Researcher: The target is the bacterial small ribosomal subunit protein bS6, with the sequence MRRYETILIAHVDLSEDELSKLIARYEAIVTVQKGILVKVERWGKKKLAYLIRKQARGFYILIDYAGVSAVVNELERNIKIDDKILKFMTVLKAEAVNPAALESEIAEAANKGEKEAPLAAAAEEPATGEDEALPPVPEETDSDAKVEMES

The starting minibinder is QSLKERIRKLPKKIFLALVEGDIKEAIKLLKEFIRLVKEFKKEGDDDDKEAVLYTERNLAGFLSGVEEEGYDEEEFEEFRKAVKELKEIIKQ

Predicted structure:
């Protein structure tokens, strides 16, 4: 089996719930096709240097996975018909991977996250008196009018 | 770092250079990718040609989509020529 990365650029207007459902759907495609999901990274919203489908910003997602070509083909087939995806690219990371070695990599990453020493304890000392944590509080909005205009 | 590994690492770099707006870097990396693939096909009996061709085709498909998004600047002319060259390599 081979290891791949698929980079997705999604619409920035997705709610957190919509984004989570989108990611879960693609995760499920990998596992249903008997692939191995290594990780999913949310790179967040980024300004695009050029318009893609008239969008100046996109939400970047990286999916790191392994499988046979059927996994990649089904994943990309679903991406190509998904109106929430502006652009994608899949790259081959490795031509041959040992499933057991890959499962060890996944388990090791989980342990590292759990036993992670607090990097903040070693980080530079920020101004502890900083209370700029809360700029203005959102009040009411004209969400309904805005939603109808954008639809 | 093996020739195969160098080939596999370039598509992500080209992608990121394009979205960050560094067209000159993207062209430089794309030209390097093309050169390395030509060397791989010419010099080696490829034990896994399909994996290299997959990488070529995937990158070419992505770059064609960027080309279609309406880059019409002169600096993009070099980019379009390089993408066309990559497509010709894939046909062989």
């Amino acid at each position: 089996m081979r290891r791949y990365e698929t980079i997705l650029i999604a619409h920035v207007d997705l709610s957190e719930d919509e984004l989570s459902k989108l990611i879960a759907r693609y995760e499920a495609i990998v596992t249903v096709q008997k692939g191995i999901l290594v990780k999913v990274e949310r790179w967040g919203k980024k300004k695009l240097a050029y318009l893609i489908r008239k969008q100046a910003r996109g939400f970047y997602i990286l999916i790191d996975y392994a499988g046979v070509s059927a996994v990649v083909n089904e994943l990309e087939r679903n991406i190509k018909i998904d109106d929430k995806i502006l652009k994608f690219m899949t790259v081959l990371k490795a031509e041959a991977v040992n499933p057991a070695a890959l499962e060890s990599e996944i388990a090791e990453a989980a342990n590292k996250g759990e036993k992670e020493a607090p990097l903040a304890a070693a980080a530079e000392e920020p101004a502890t008196g900083e209370d700029e944590a809360l700029p203005p509080v959102p009040e009411e909005t004209d969400s309904d009018a805005k939603v109808e205009m954008e639809s | 770092q093996s020739l195969k590994e160098r080939i596999r690492k370039l598509p992500k770099k080209i992608f990121l250079a394009l979205v960050e707006g560094d067209i000159k870097e993207a062209i430089k990396l794309l030209k390097e990718f093309i050169r390395l693939v030509k060397e791989f096909k010419k010099e080696g009996d490829d034990d896994d040609k399909e994996a290299v061709l997959y990488t070529e085709r995937n990158l070419a498909g992505f770059l064609s989509g960027v080309e279609e998004e309406g880059y019409d600047e002169e600096e993009f002319e070099e980019f379009r020529k390089a993408v066309k060259e990559l497509k010709e390599i894939i046909k062989q």

Modeller: Every structure and effect on binding here is a computed estimate, presumably a sensible one, and none comes from measurement.

Researcher: What does I23M/F62I do in the first round?

Modeller: The pair is predicted to be tolerated, with no real change, so the starting design remains the running best. Binder Ile23 in helix 2 rests on target Tyr50, and binder Phe62 in helix 3 on target Lys87 and Met89. Neither replacement keeps a steady contact, and binder Tyr54 leaves target Tyr4. A new hydrogen bond from binder Tyr71 to the backbone of target Leu51 may compensate.

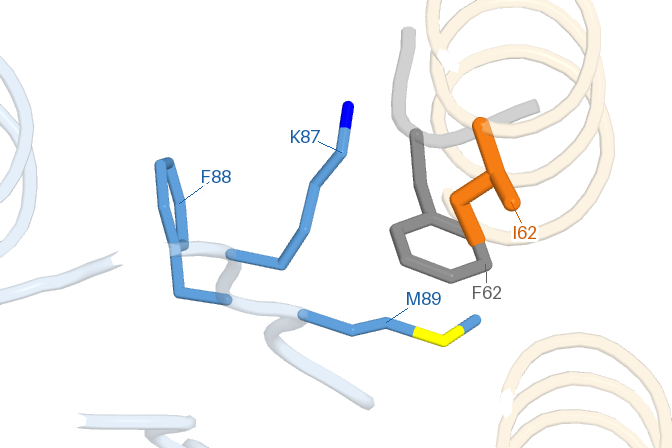
F62I beside target Lys87, Phe88 and Met89, with the old side chain gray, the new one orange and target residues blue. In every panel, a dashed line is a polar contact in that particular model; the text goes by what most predictions agree on, which may be fewer bonds.

Researcher: What about R8A, in helix 1?

Modeller: It is expected to enhance affinity and becomes the running best. Binder Arg8 lies against target Leu92 and forms a salt bridge with target Glu95, whereas alanine only grazes Leu92 and Lys93. Elsewhere, binder Glu69 gains packing and a hydrogen bond with target Tyr50, while binder Tyr54 loses target Val72. Removing a long side chain may let the binder settle in a way that outweighs the lost charge pair.

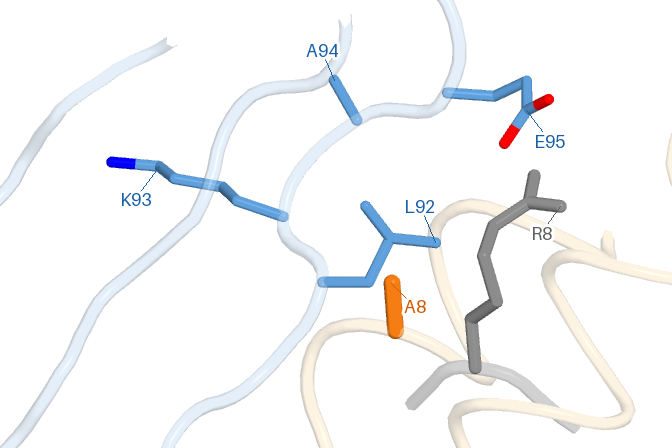
R8A with target Leu92, Lys93, Ala94 and Glu95.

Researcher: With Ala8 in place, how does N58Y fare?

Modeller: This substitution is predicted to be damaging and is dropped. Binder Asn58, in helix 3, hydrogen-bonds to the backbone of target Thr90. Tyrosine trades that bond for packing on target Met89 and Thr90, and the binder shifts. The rigid ring may be too bulky to lie against this strand in the earlier arrangement.

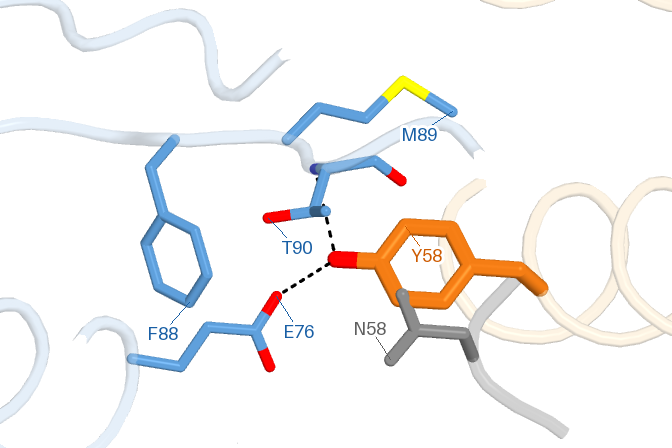
N58Y with target Glu76, Phe88, Met89 and Thr90.

Researcher: And F15H, which exchanges one ring for another?

Modeller: It is expected to reduce affinity sharply, so Phe15 stays. This helix 1 residue of the binder sits on a hydrophobic patch formed by target Ile7, Ile9, Phe88 and Met89. With histidine, the binder cannot be placed reliably. A smaller, polar ring is probably a poor match for a surface that offers little to satisfy its nitrogens.

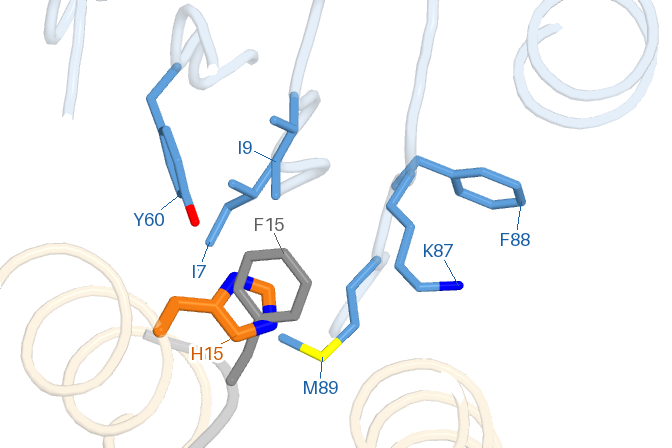
F15H among target Ile7, Ile9, Tyr60, Lys87, Phe88 and Met89.

Researcher: What happens with K12W/A51P?

Modeller: Together they are predicted to be very damaging, and neither is kept. In helix 1, binder Trp12 retains the lysine's packing on target Ile7 and Trp43 but cannot form its salt bridge with target Glu5. Binder Pro51 adds target Leu92 to the alanine's contact with Glu95, though proline may strain helix 3. Binder Glu69 also loses its hold on target Tyr50 and Lys87. Either substitution could be responsible.

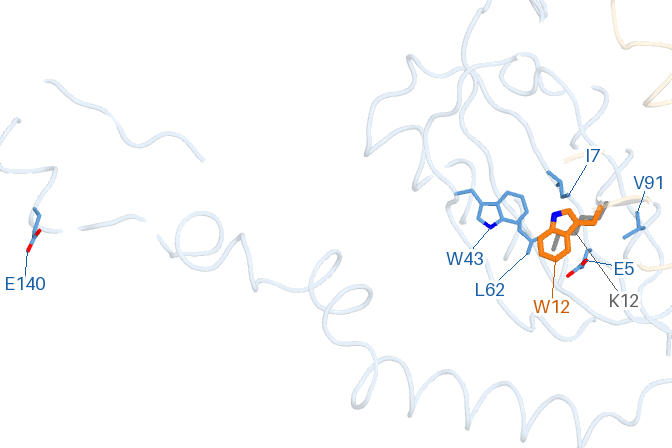
K12W with target Glu5, Ile7, Trp43, Leu62 and Val91.

Researcher: How does V19L compare with the running best?

Modeller: It is predicted to be tolerated, bringing no gain, and is not carried forward. Like valine, leucine at this helix 1 position of the binder packs on target Ile9 and Tyr60 and makes a backbone-to-backbone hydrogen bond with target Ala49. The extra carbon finds no new partner. Binder Glu69 loses its hydrogen bond to target Tyr50, at no evident net cost.

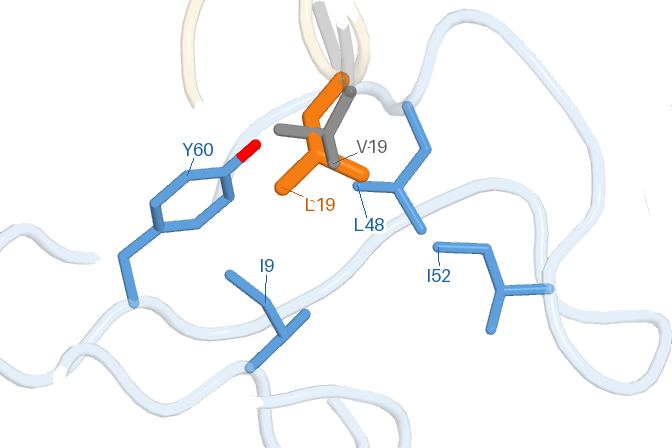
V19L with target Ile9, Leu48, Ile52 and Tyr60.

Researcher: Back at position 58, what does N58Q do?

Modeller: Glutamine is predicted to be advantageous and joins Ala8 in the running best. It gives up the asparagine's hydrogen bond to the backbone of target Thr90 and only brushes target Glu76, Met89 and Thr90, so the contacts do not explain the gain. Glutamine generally suits helices better than asparagine and is slimmer and more flexible than tyrosine, which could account for both results here.

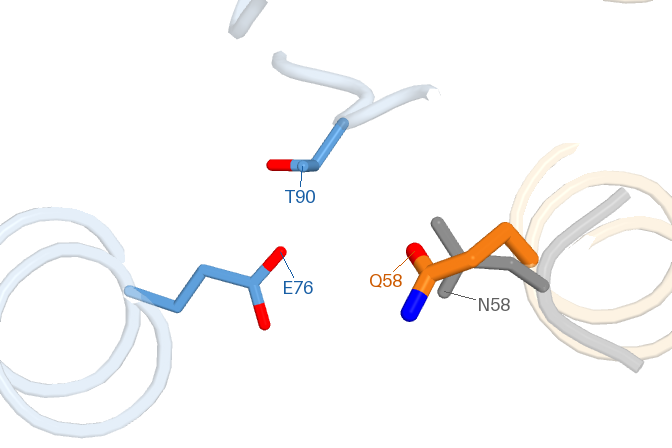
N58Q with target Glu76 and Thr90.

Researcher: What about reversing a charge in helix 1 with K9E?

Modeller: That is expected to reduce affinity, and the running best stands. Neither lysine nor glutamate at binder position 9 touches the target steadily. Binder Glu69 loses its hydrogen bond to target Tyr50, but the same loss was harmless with V19L, so the cause is unclear.

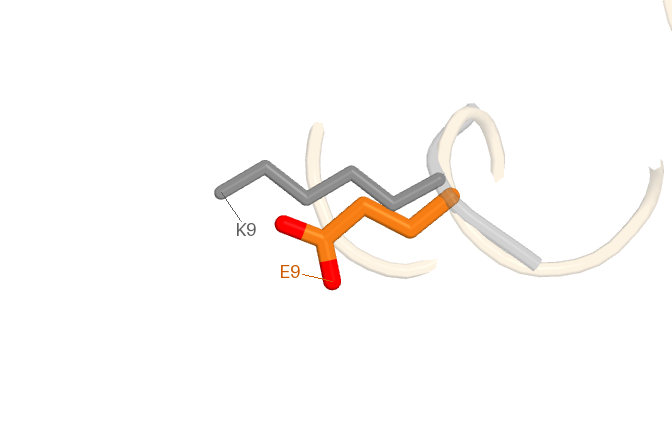
K9E, with no target residue near enough to be drawn.

Researcher: How does P11F/F62L turn out?

Modeller: This pair is predicted to be severely damaging and is discarded. Binder Pro11 in helix 1 and Phe62 in helix 3 both lean on target Met89, with Phe62 also covering target Lys87. After the substitutions, no dependable binding arrangement emerges. Losing Phe62 was tolerated in the first round, which casts suspicion on the bulky Phe11, but the partner substitutions and backgrounds differ.

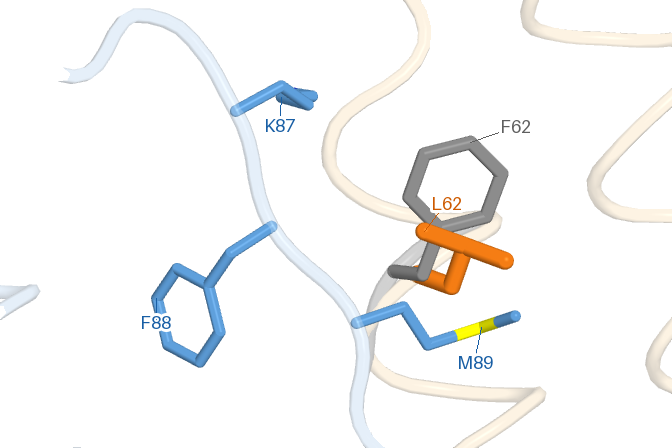
F62L, laid onto the earlier design's pose, with target Lys87, Phe88 and Met89.

Researcher: And Q58R/R80E?

Modeller: Affinity is expected to fall, so both are left behind. Binder Arg58 replaces the glutamine's light contacts with a salt bridge to target Glu76, while binder position 80, in helix 4, has no lasting target contact either way. However, binder Glu69 loses its hydrogen bond to target Tyr50 and its salt bridge with target Lys87. One charge pair may come at the expense of another, though the two substitutions cannot be separated.

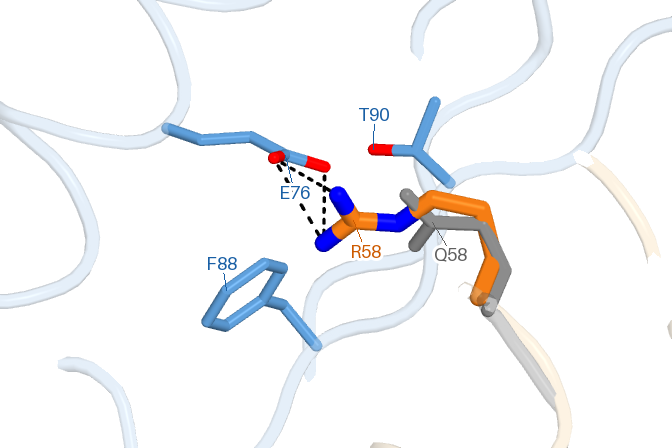
Q58R with target Glu76, Phe88 and Thr90.

Researcher: What do the tyrosines of F15Y/L59Y do?

Modeller: They are predicted to be highly damaging and are not adopted. Binder Phe15 packs on target Ile7, Ile9 and Met89, and binder Leu59, in helix 3, just reaches Met89. With both tyrosines, the modelled placement becomes unreliable. A hydroxyl on the hydrophobic patch could be costly, in keeping with the histidine result, but crowding by Tyr59 is also possible.

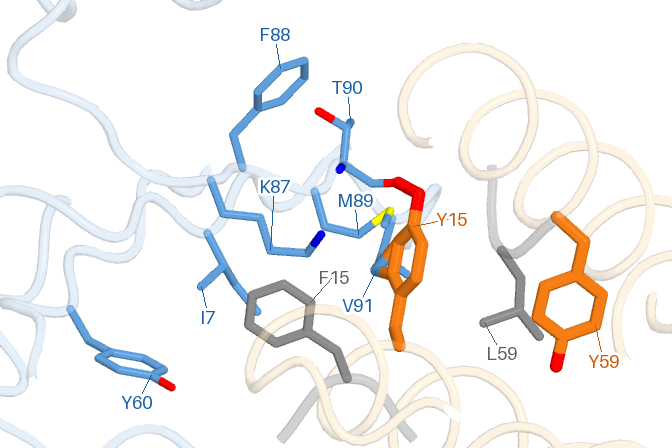
F15Y/L59Y with target Ile7, Tyr60, Lys87, Phe88, Met89, Thr90 and Val91.

Researcher: What is the prediction for E67P, in helix 3?

Modeller: It is expected to reduce affinity, so Glu67 remains. The binder's glutamate has no steady target partner, whereas proline packs on target Tyr50. Binder Pro11 and Ala51 also gain contacts with target Val91 and Leu92, respectively. Yet binder Glu69 loses its polar links to target Tyr50 and Lys87. Proline lacks a backbone hydrogen-bond donor and may distort the stretch that positions Glu69.

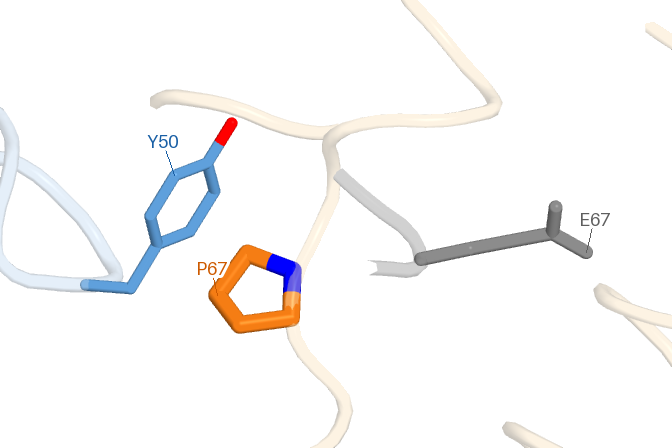
E67P with target Tyr50, the old binder laid onto the new pose.

Researcher: And T55N, in the same helix?

Modeller: It is predicted to be tolerated, essentially neutral, and the running best is unchanged. Binder Thr55 hardly reaches target Leu92, while asparagine packs on target Val91 and Leu92 and hydrogen-bonds to the Leu92 backbone. Binder Pro11, Glu50 and Ala51 gain nearby contacts too. Why these bring no benefit is not apparent, although burying a polar amide can cost as much as its hydrogen bond returns.

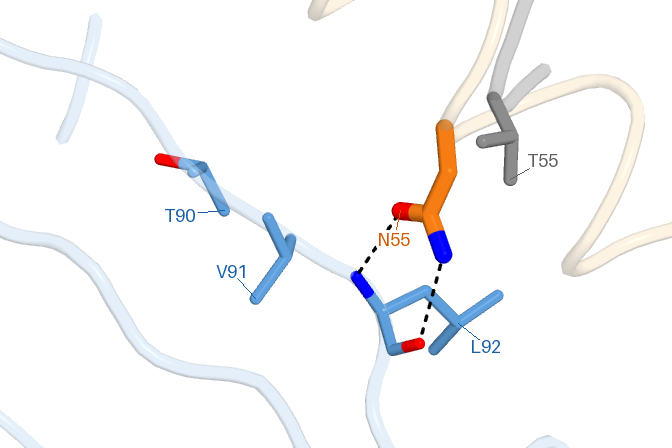
T55N with target Thr90, Val91 and Leu92.

Researcher: What follows from E50W/E69Y?

Modeller: A large drop in affinity is expected, and the pair is set aside. Both positions lie in binder helix 3. Glu50 forms a salt bridge with target Arg2, while tryptophan merely packs on Arg2 and Leu92. Tyr69 still touches target Tyr50 but loses the glutamate's hydrogen bond there and its salt bridge with target Lys87. The binder shifts, its Gln58 bonding to target Glu76 and its Tyr54 leaving target Tyr4 and Leu92. Aromatic packing seems a poor replacement for at least one of these charge pairs.

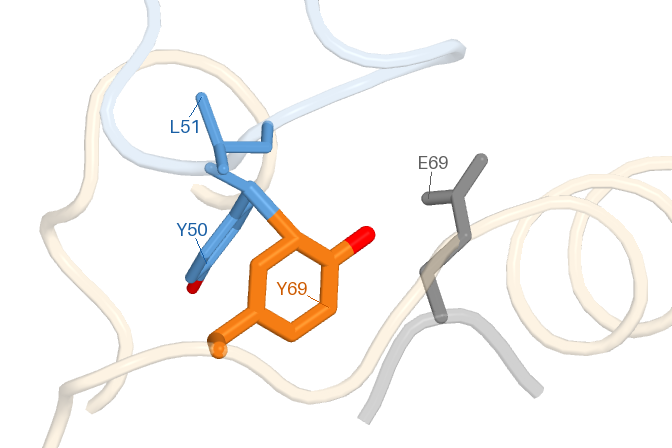
E69Y with target Tyr50 and Leu51, the old binder laid onto the new pose.

Researcher: What about E69S alone?

Modeller: It is predicted to be strongly damaging, so Glu69 is retained. Serine only skims target Tyr50, without the glutamate's packing, hydrogen bond or salt bridge to target Lys87. Binder Leu16 also loses target Tyr60. This round isolates position 69 and suggests that it needs both reach and negative charge, a combination tyrosine also lacks.

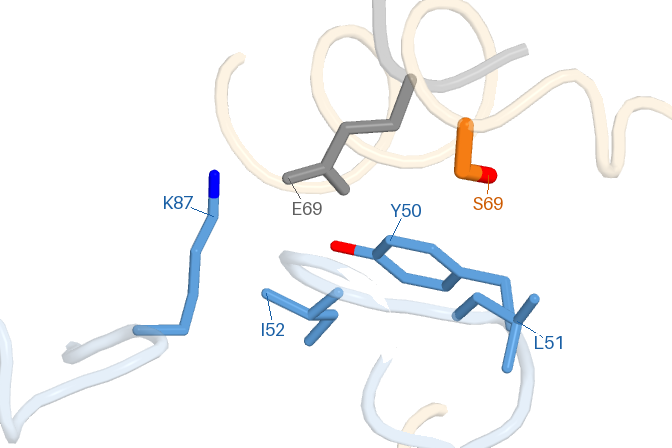
E69S with target Tyr50, Leu51, Ile52 and Lys87.

Researcher: How does K9E/V19M fare?

Modeller: The pair is expected to enhance affinity greatly and becomes the running best. Binder Glu9 still has no steady target contact. Binder Met19 keeps the valine's packing on target Ile9 and its backbone bond with target Ala49, and trades target Tyr60 for Tyr50 and Lys87. Binder Tyr71, in a loop, gains packing on Ala49. Methionine's long, flexible chain may reach where valine and leucine cannot. Since K9E alone was unfavorable, Met19 is the likelier source of the gain, although it never appears without Glu9.

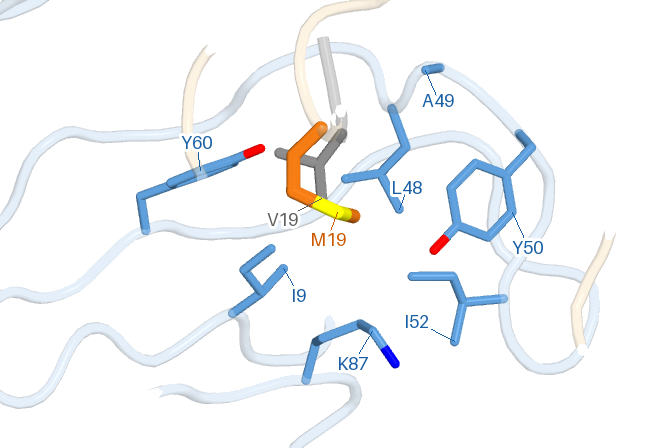
V19M with target Ile9, Leu48, Ala49, Tyr50, Ile52, Tyr60 and Lys87.

Researcher: On that background, what does A51T do?

Modeller: It is predicted to be damaging and is not kept. Binder Ala51 rests on target Glu95, whereas threonine hydrogen-bonds to it and packs on target Leu92. The binder shifts, easing the like-charge approach of its Asp48 to Glu95 and bringing its Glu67 onto target Tyr50, but its Glu69 loses hold of Tyr50. The branched side chain may unseat helix 3, which would also fit the earlier result involving proline.

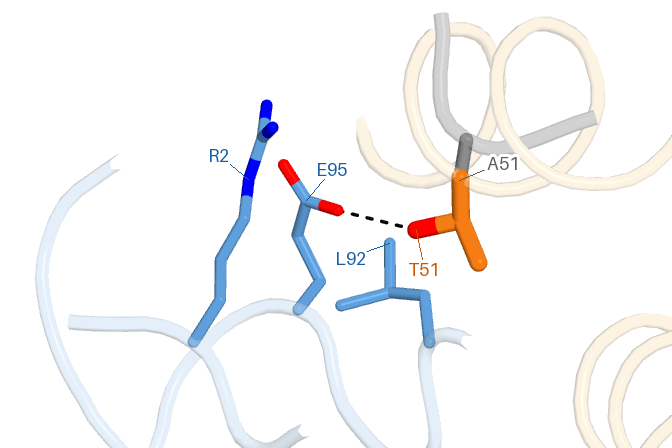
A51T with target Arg2, Leu92 and Glu95.

Researcher: Which design is best overall?

Modeller: The one carrying R8A/K9E/V19M/N58Q, which is predicted to bind far better than the start, with a confidently modelled interface. Its sequence is QSLKERIAELPKKIFLALMEGDIKEAIKLLKEFIRLVKEFKKEGDDDDKEAVLYTERQLAGFLSGVEEEGYDEEEFEEFRKAVKELKEIIKQ

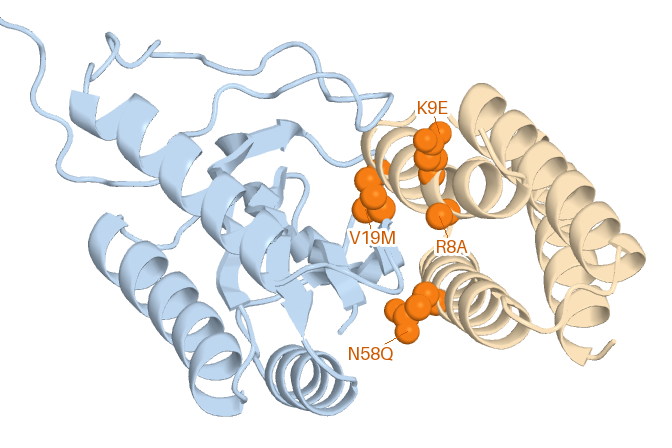
The whole final complex, with the target pale blue, the binder pale orange and the side chains that differ from the start as orange spheres.

Researcher: So what does this target want from a binder?

Modeller: The predictions favor a hydrophobic center, with binder Phe15 on target Ile7, Ile9, Phe88 and Met89, and a long, flexible Met19 reaching target Ile9, Tyr50 and Lys87. Binder Leu16, Tyr54, Phe62, Val66 and Tyr71 supply further packing, though Phe62 appears replaceable in at least one setting.

Around that center they favor matched charges, most clearly binder Glu69, which engages target Lys87 and Tyr50. Binder Lys4, Lys12 and Glu50 pair with target Glu95, Glu5 and Arg2, respectively, but their individual worth is untested. Small alanines suit binder positions 8 and 51, and a flexible, neutral glutamine suits 58.

They disfavor polar rings at binder position 15, an aromatic ring at 58, proline in helix 3, and a short or uncharged residue at 69. Added contacts deserve caution when they shift the binder or draw its Glu69 away from the target.